# A nanobody against a bacterial KfrA-domain protein, swap by swap

The surface this nanobody covers is mostly helical: an arginine-rich stretch near the target's N-terminus, and later helices that mix aliphatic side chains with charged ones. The target is a bacterial KfrA N-terminal DNA-binding domain-containing protein.

Target sequence: MSAVSLCKGYARRLVDAEVRKTGRPVKDCIGAVARRLREPHGSILALLYREPKDVRSRLAAVLAEEVERTVRAEIAGLENELLAVRHGVVRRDAREMAEIEAGIQGLKARLRPSAQRGGAA

Starting nanobody: DVQLVESGGGLVQPGGSLRLSCAASGRTFSRYIMGWFRQAPGKEREFVVAIDERGNTIDAVSLEGRFTISRDNAKNTVYLQINSLRPEDTAVYYCASTRALLFIFIDEPSGYNYWGQGTLVTVSS

Structure prediction before any mutation:
Amino acid sequence: MSAVSLCKGYARRLVDAEVRKTGRPVKDCIGAVARRLREPHGSILALLYREPKDVRSRLAAVLAEEVERTVRAEIAGLENELLAVRHGVVRRDAREMAEIEAGIQGLKARLRPSAQRGGAA
Amino acid sequence: DVQLVESGGGLVQPGGSLRLSCAASGRTFSRYIMGWFRQAPGKEREFVVAIDERGNTIDAVSLEGRFTISRDNAKNTVYLQINSLRPEDTAVYYCASTRALLFIFIDEPSGYNYWGQGTLVTVSS
Repeated sequence: MSAVSLCKGYARRLVDAEVRKTGRPVKDCIGAVARRLREPHGSILALLYREPKDVRSRLAAVLAEEVERTVRAEIAGLENELLAVRHGVVRRDAREMAEIEAGIQGLKARLRPSAQRGGAA
Repeated sequence: DVQLVESGGGLVQPGGSLRLSCAASGRTFSRYIMGWFRQAPGKEREFVVAIDERGNTIDAVSLEGRFTISRDNAKNTVYLQINSLRPEDTAVYYCASTRALLFIFIDEPSGYNYWGQGTLVTVSS
């Protein structure tokens, strides 16, 4: 998988996460992601729609770091849901609890050390 | 028991349209993320489109917006509208759901807890 293809995937995931968080139109979410990464709007747009030949190493690094940060935030949210159930604030059956726990495990597995990232190039 | 049952598949001509349905039973899915995946012969299952509990949607970029998901929580049902059908859209289409999946990985089959049996869509000239 090329660096451009990886970064396209990262950019798409960050924009989709912003849509879920805010409910705003995709165009606004592209801008929000670009501002957060301190990257030009056009750089994110190009990754999503224009198939650039290369991606700058800074852009690749900030995309990967932001995906990791977003994954960690989502893990924290799911862990808070488990705590709310354990404290009786929210009711969930055992199967829903298992689904949340499996989700946390799956997300944590995606934060594994960079040996796989270094080898996947 | 929880069941997802797809329907609406069939034979269609290129350029046509098709609407698939996924009826859920045994549980109310209004708080669940619902998704559609497809698997062509000899290929891995791939993401098509998903909708979260608030109505936000995500589609696979490669499908160029030809696939639209919607949900009717009163009927516990999701729909997949497929437009401008192409021969490469021939596949078994699967409905899937998950409660705890992080939206950033909504395109990953491994995050979905419930799966339907699939409905076949064939696009032939």

All structures and outcomes here come from computed predictions, not measured affinities. Numbering runs sequentially along each chain, without an antibody scheme. Each candidate is built on and compared with the parent, the best design so far.

## 1. Ile33 and Phe105

This candidate has threonine in place of both Ile33 in CDR1, which grazes the target's Arg20, and Phe105 in CDR3, which rests against the target's Arg13, Val71, Leu107 and Arg110. Carrying both swaps, the modelled complex appears less stable than the parent's.

No reliable binding pose emerges. I suspect the loss of the large nonpolar ring, but the pair cannot be separated.

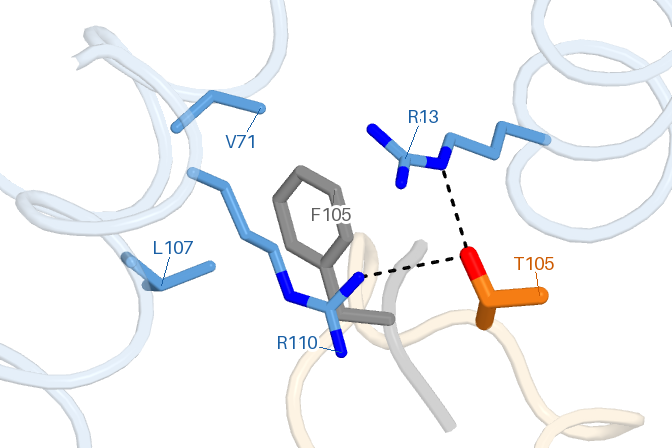
Threonine (orange) in place of Phe105 (gray), with the target's Arg13, Val71, Leu107 and Arg110 (blue). In every panel, a dashed line is a polar contact in that particular model; some don't hold up in repeat predictions, and the text doesn't count them.

## 2. Tyr32

Histidine goes in place of Tyr32, a CDR1 residue that only brushes the target's Glu96 and Glu99. The way I see it, this is a predicted loss for binding.

Histidine still brushes Glu99, but the neighboring binder Arg31 loses its salt bridge to the target's Glu96. The tyrosine may help position the loop.

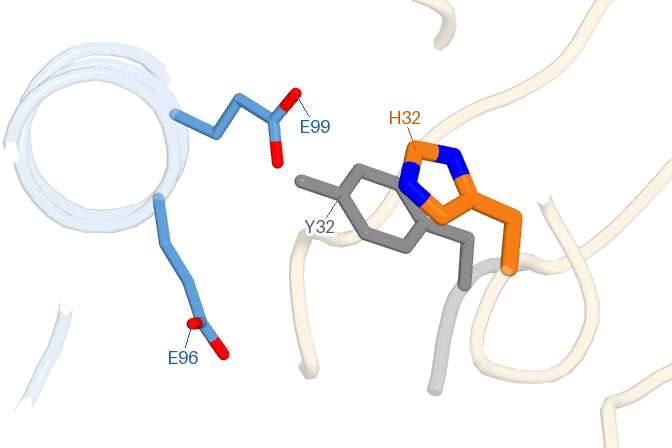
Histidine in place of Tyr32, with the target's Glu96 and Glu99.

## 3. Asp59

Here glutamate stands in place of Asp59 in CDR2, which makes a salt bridge and a backbone hydrogen bond with the target's Arg12. Set against the parent, the variant is predicted to bind about equally well.

Glutamate finds no lasting contact, which suggests the link to Arg12 contributes little.

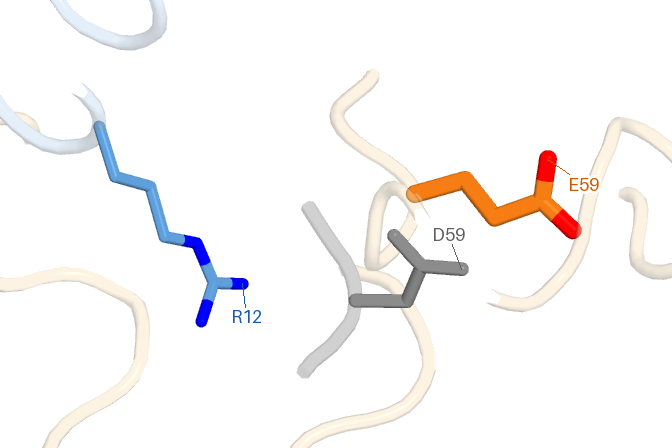
Glutamate in place of Asp59, with the target's Arg12.

## 4. Glu53

The swap is threonine in place of Glu53, a CDR2 residue salt-bridged to the target's Arg20. With it, the computed complex looks less stable than the parent's.

Threonine, short and uncharged, makes no steady contact. Arg20 probably needs this acidic partner even with the binder's Asp52 alongside.

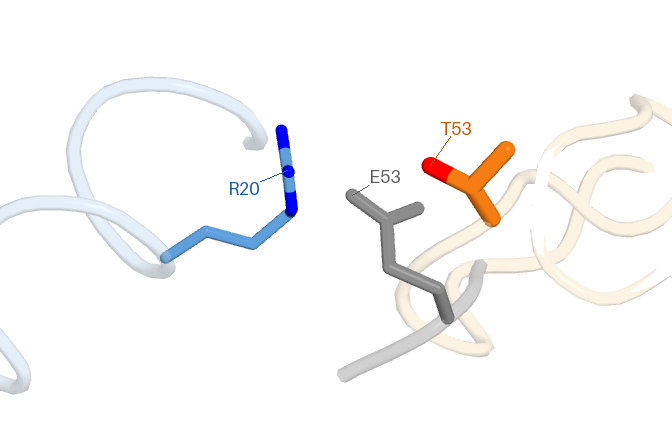
Threonine in place of Glu53, with the target's Arg20.

## 5. Asp107

Tyrosine goes in place of Asp107 in CDR3, which pairs with the target's Arg13. I read this as a predicted loss for binding.

The nanobody no longer settles into a credible pose. The missing charge may be responsible, perhaps compounded by the ring's bulk.

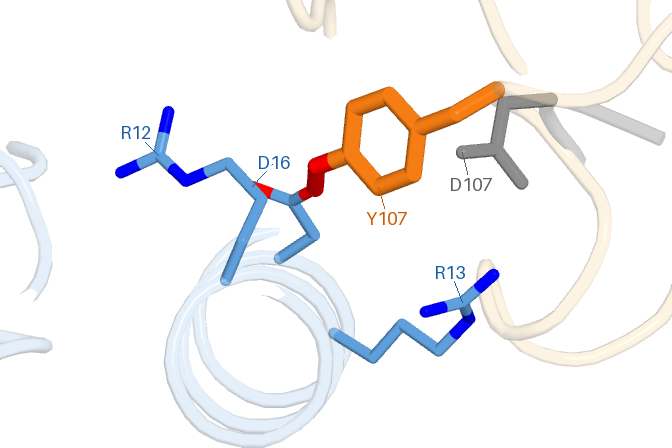
Tyrosine in place of Asp107, with the target's Arg12, Arg13 and Asp16.

## 6. Phe103

This candidate puts isoleucine in place of Phe103 in CDR3, which lies against the target's Asp16 and Arg20. Compared with the parent, it is predicted to be an equivalent binder.

Isoleucine covers the same residues and Ala17 too. Nonpolar bulk seems sufficient here, aromatic or not.

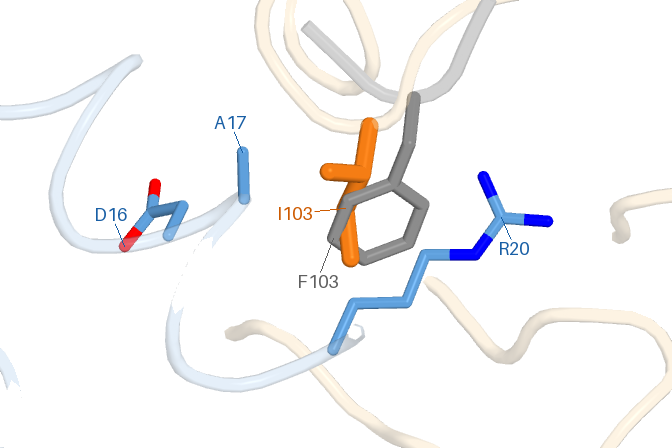
Isoleucine in place of Phe103, with the target's Asp16, Ala17 and Arg20.

## 7. Ile58

Tyrosine stands in place of Ile58, a CDR2 residue leaning on the target's Asp16. Carrying this swap, the modelled complex appears more stable, and the candidate becomes the parent.

The ring extends across Asp16, Val19 and Arg20, and covering more of that helix is the likely benefit. CDR3 contacts shift as well, with the binder's Arg99 trading the target's Glu81 for Glu96 and Glu99.

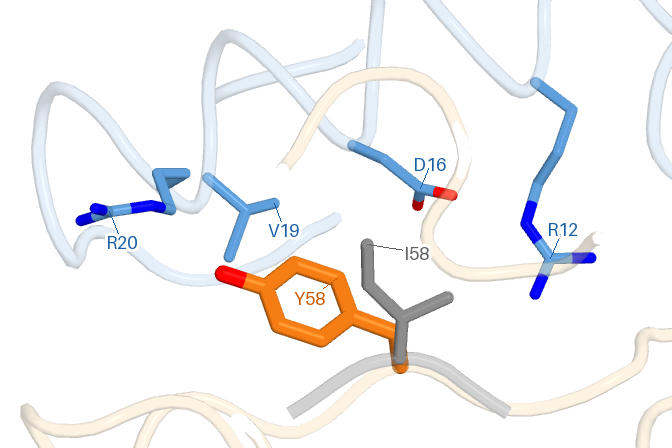
Tyrosine in place of Ile58, with the target's Arg12, Asp16, Val19 and Arg20.

## 8. Asp59

Glutamine goes in place of Asp59, which in this parent holds the target's Arg12 through a backbone hydrogen bond. To my eye, the swap is a non-event for predicted binding.

Glutamine only skims Arg12. As with glutamate, loosening this contact seems to cost little.

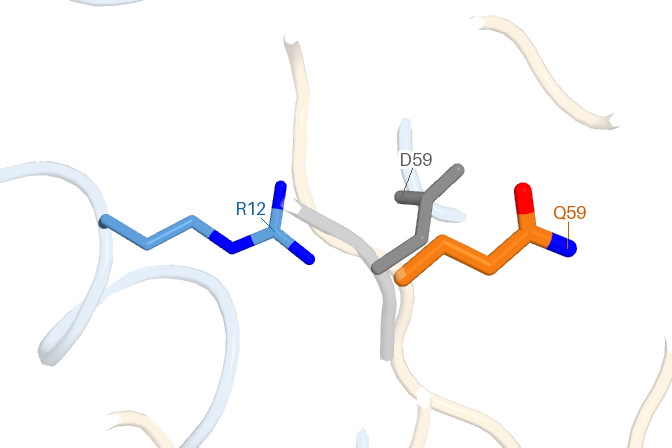
Glutamine in place of Asp59, with the target's Arg12.

## 9. Asn56

The swap is arginine in place of Asn56 in CDR2, which sits against the target's Val19. Set against the parent, this variant is a weaker binder in the prediction.

Arginine reaches the target's Arg20 and Gly23 and hydrogen-bonds to the Arg20 backbone, while the binder's Arg54 loses its own bond there. The newcomer may simply displace its neighbor, while adding positive charge beside a basic site.

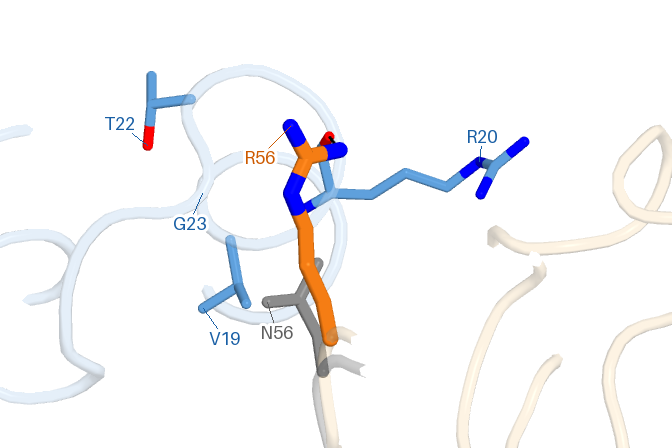
Arginine in place of Asn56, with the target's Val19, Arg20 and Gly23.

## 10. Arg54

Serine goes in place of Arg54 in CDR2, which hydrogen-bonds to the backbone of the target's Arg20 despite their like charges. With serine, the computed complex appears less stable than the parent's.

The short side chain holds on to nothing in the target. I infer that the hydrogen bond outweighs the repulsion.

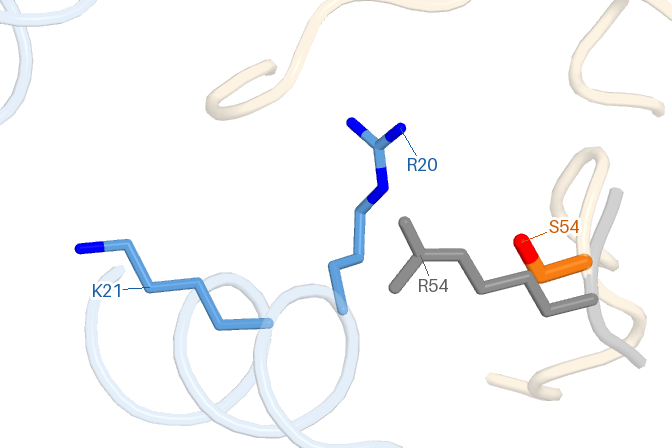
Serine in place of Arg54, with the target's Arg20 and Lys21.

## 11. Leu102 and Tyr114

This candidate has serine in place of Leu102 and phenylalanine in place of Tyr114, both in CDR3. The leucine touches the target's Leu78 and Gly103, and the tyrosine hydrogen-bonds to its Arg95 and Glu99. I take the pair as a predicted loss for binding.

Neither replacement keeps a steady contact. Nonpolar packing and a hydrogen-bonding hydroxyl disappear together, so either could be responsible.

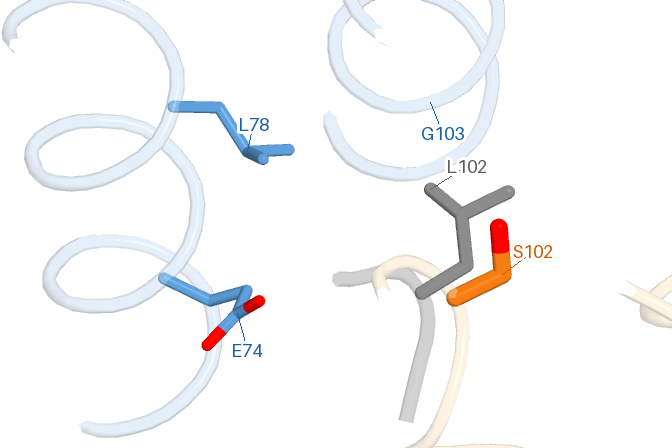
Serine in place of Leu102, with the target's Glu74, Leu78 and Gly103.

## 12. Ile104 and Gly111

Here CDR3 has leucine in place of Ile104, whose backbone hydrogen-bonds to the target's Arg13, and serine in place of Gly111, which has no regular target contact. Against the parent, the variant is predicted to be a stronger binder, and both swaps carry forward.

Leucine gives up that bond and nestles against the target's Val71, while serine stays clear of the target. A better nonpolar fit or a stiffer loop could explain the gain, but neither swap is tested alone.

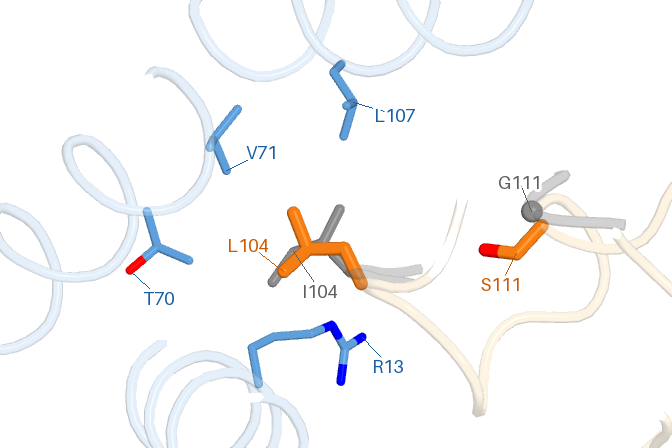
Leucine in place of Ile104 and serine in place of Gly111, with the target's Arg13, Thr70, Val71 and Leu107.

## 13. Leu102

Threonine goes in place of Leu102, which now rests on the target's Leu78. Carrying it, the modelled complex appears about as stable as the parent's.

Threonine loses that contact without evident cost. This points toward Tyr114 as the cause in candidate 11, although serine is smaller than threonine and the parent has changed.

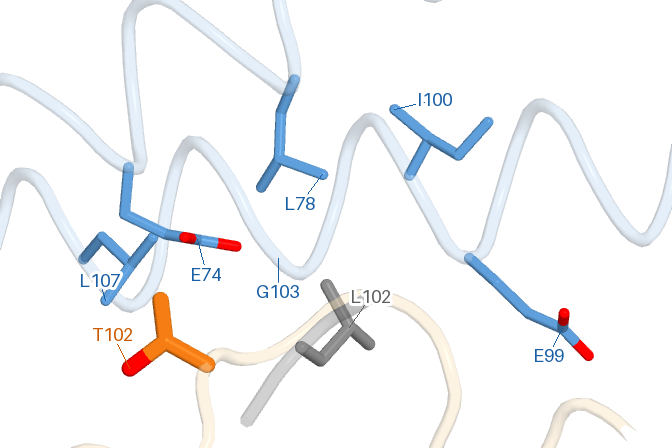
Threonine in place of Leu102, with nearby target residues including Glu74, Leu78 and Gly103.

## 14. Asp107

The swap is serine in place of Asp107, still salt-bridged to the target's Arg13. The way I see it, this is a loss for predicted binding.

Serine makes no lasting contact. Since small and large neutral replacements both fare worse, the charge is probably what matters.

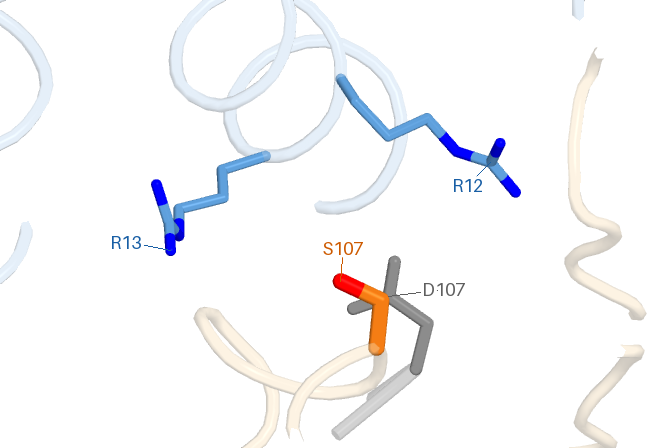
Serine in place of Asp107, with the target's Arg12 and Arg13.

## 15. Phe105

Aspartate stands in place of Phe105, whose ring contacts the target's Arg13, Val71, Leu107 and Arg110. Set against the parent, the variant is expected to bind more weakly.

Aspartate forms salt bridges with both arginines but abandons Val71 and Leu107. Charge pairing apparently cannot replace that hydrophobic packing, a reading consistent with threonine in candidate 1.

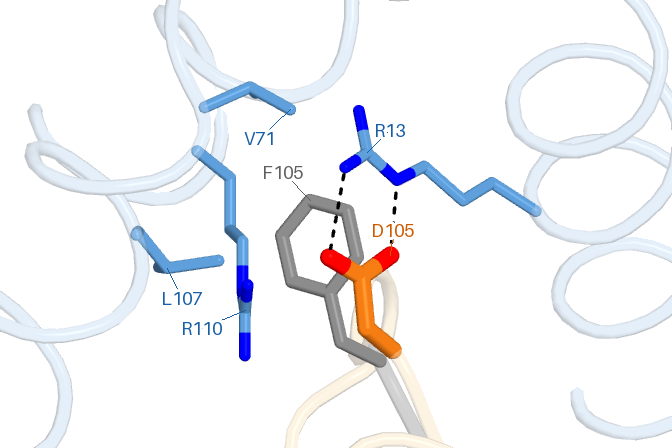
Aspartate in place of Phe105, with the target's Arg13, Val71, Leu107 and Arg110.

## 16. Thr98

Lysine goes in place of Thr98, at the base of CDR3 and without steady target contact. With this swap, the computed complex appears far more stable, and the candidate becomes the parent.

Lysine makes no steady contact either, but the backbones of the binder's Phe103 and Leu104 now hydrogen-bond to the target's Glu74. The effect is presumably indirect, through the loop's shape; the contacts do not show how.

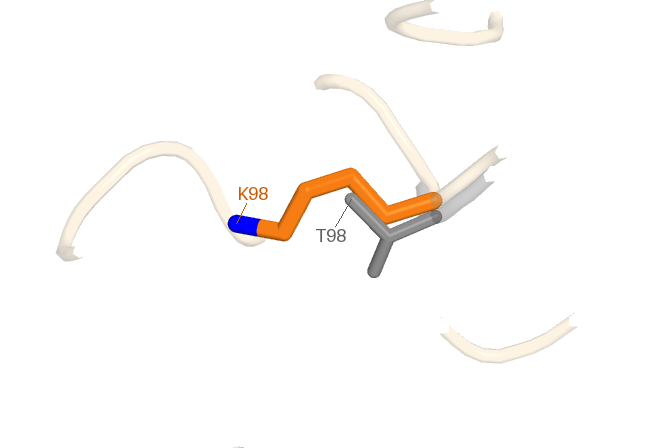
Lysine in place of Thr98, with no target residue near enough to draw.

## 17. Ile106

This candidate has leucine in place of Ile106 in CDR3, which just grazes the target's Arg13 and Asp16. I read it as making no real difference to predicted binding.

Leucine has no persistent contact, and so marginal a position probably accepts either isomer.

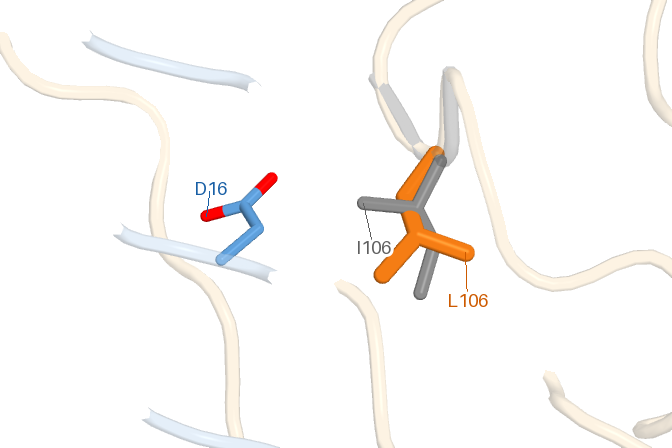
Leucine in place of Ile106, with the target's Asp16.

## 18. Arg31

Asparagine goes in place of Arg31 in CDR1, by now only in glancing contact with the target's Glu96. Compared with the parent, the variant is an equivalent binder in the prediction.

Asparagine does not engage the target. The binder's Arg27 and Arg99 already pair with Glu96, which may make Arg31 redundant.

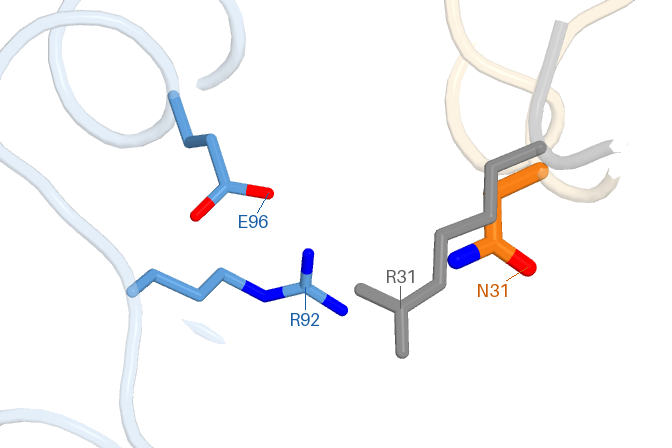
Asparagine in place of Arg31, with the target's Arg92 and Glu96.

## The resulting design

The best design is candidate 16, which carries Tyr58, Lys98, Leu104 and Ser111. Its interface is confidently modelled, and it is predicted to bind far better than the starting nanobody.

Final sequence: DVQLVESGGGLVQPGGSLRLSCAASGRTFSRYIMGWFRQAPGKEREFVVAIDERGNTYDAVSLEGRFTISRDNAKNTVYLQINSLRPEDTAVYYCASKRALLFLFIDEPSSYNYWGQGTLVTVSS

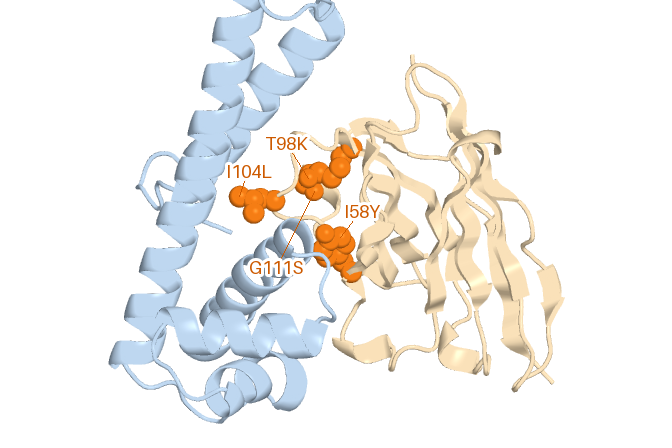
The whole final complex, with the target in pale blue, the binder in pale orange and the changed side chains as orange spheres.

## What this target wants

The predictions favor hydrophobic CDR3 side chains over the target's Val71 and Leu107: phenylalanine at binder position 105, with leucine at 104, introduced together with Ser111. They also favor nonpolar bulk at 103 and tyrosine at 58, along the helix bearing the target's Asp16 and Arg20. Lysine at 98 brings the largest predicted gain, apparently by helping the loop's backbone meet the target's Glu74.

Around this core, the models prefer acids at binder positions 53 and 107, facing the target's Arg20 and Arg13. They also prefer keeping the binder's Arg54, Tyr32 and, less certainly, Tyr114. Binder positions 31, 59 and 106 tolerate the swaps tried, and 102 tolerates threonine. The predictions argue against neutralizing those acids, placing arginine at 56, or trading the ring at 105 for salt bridges.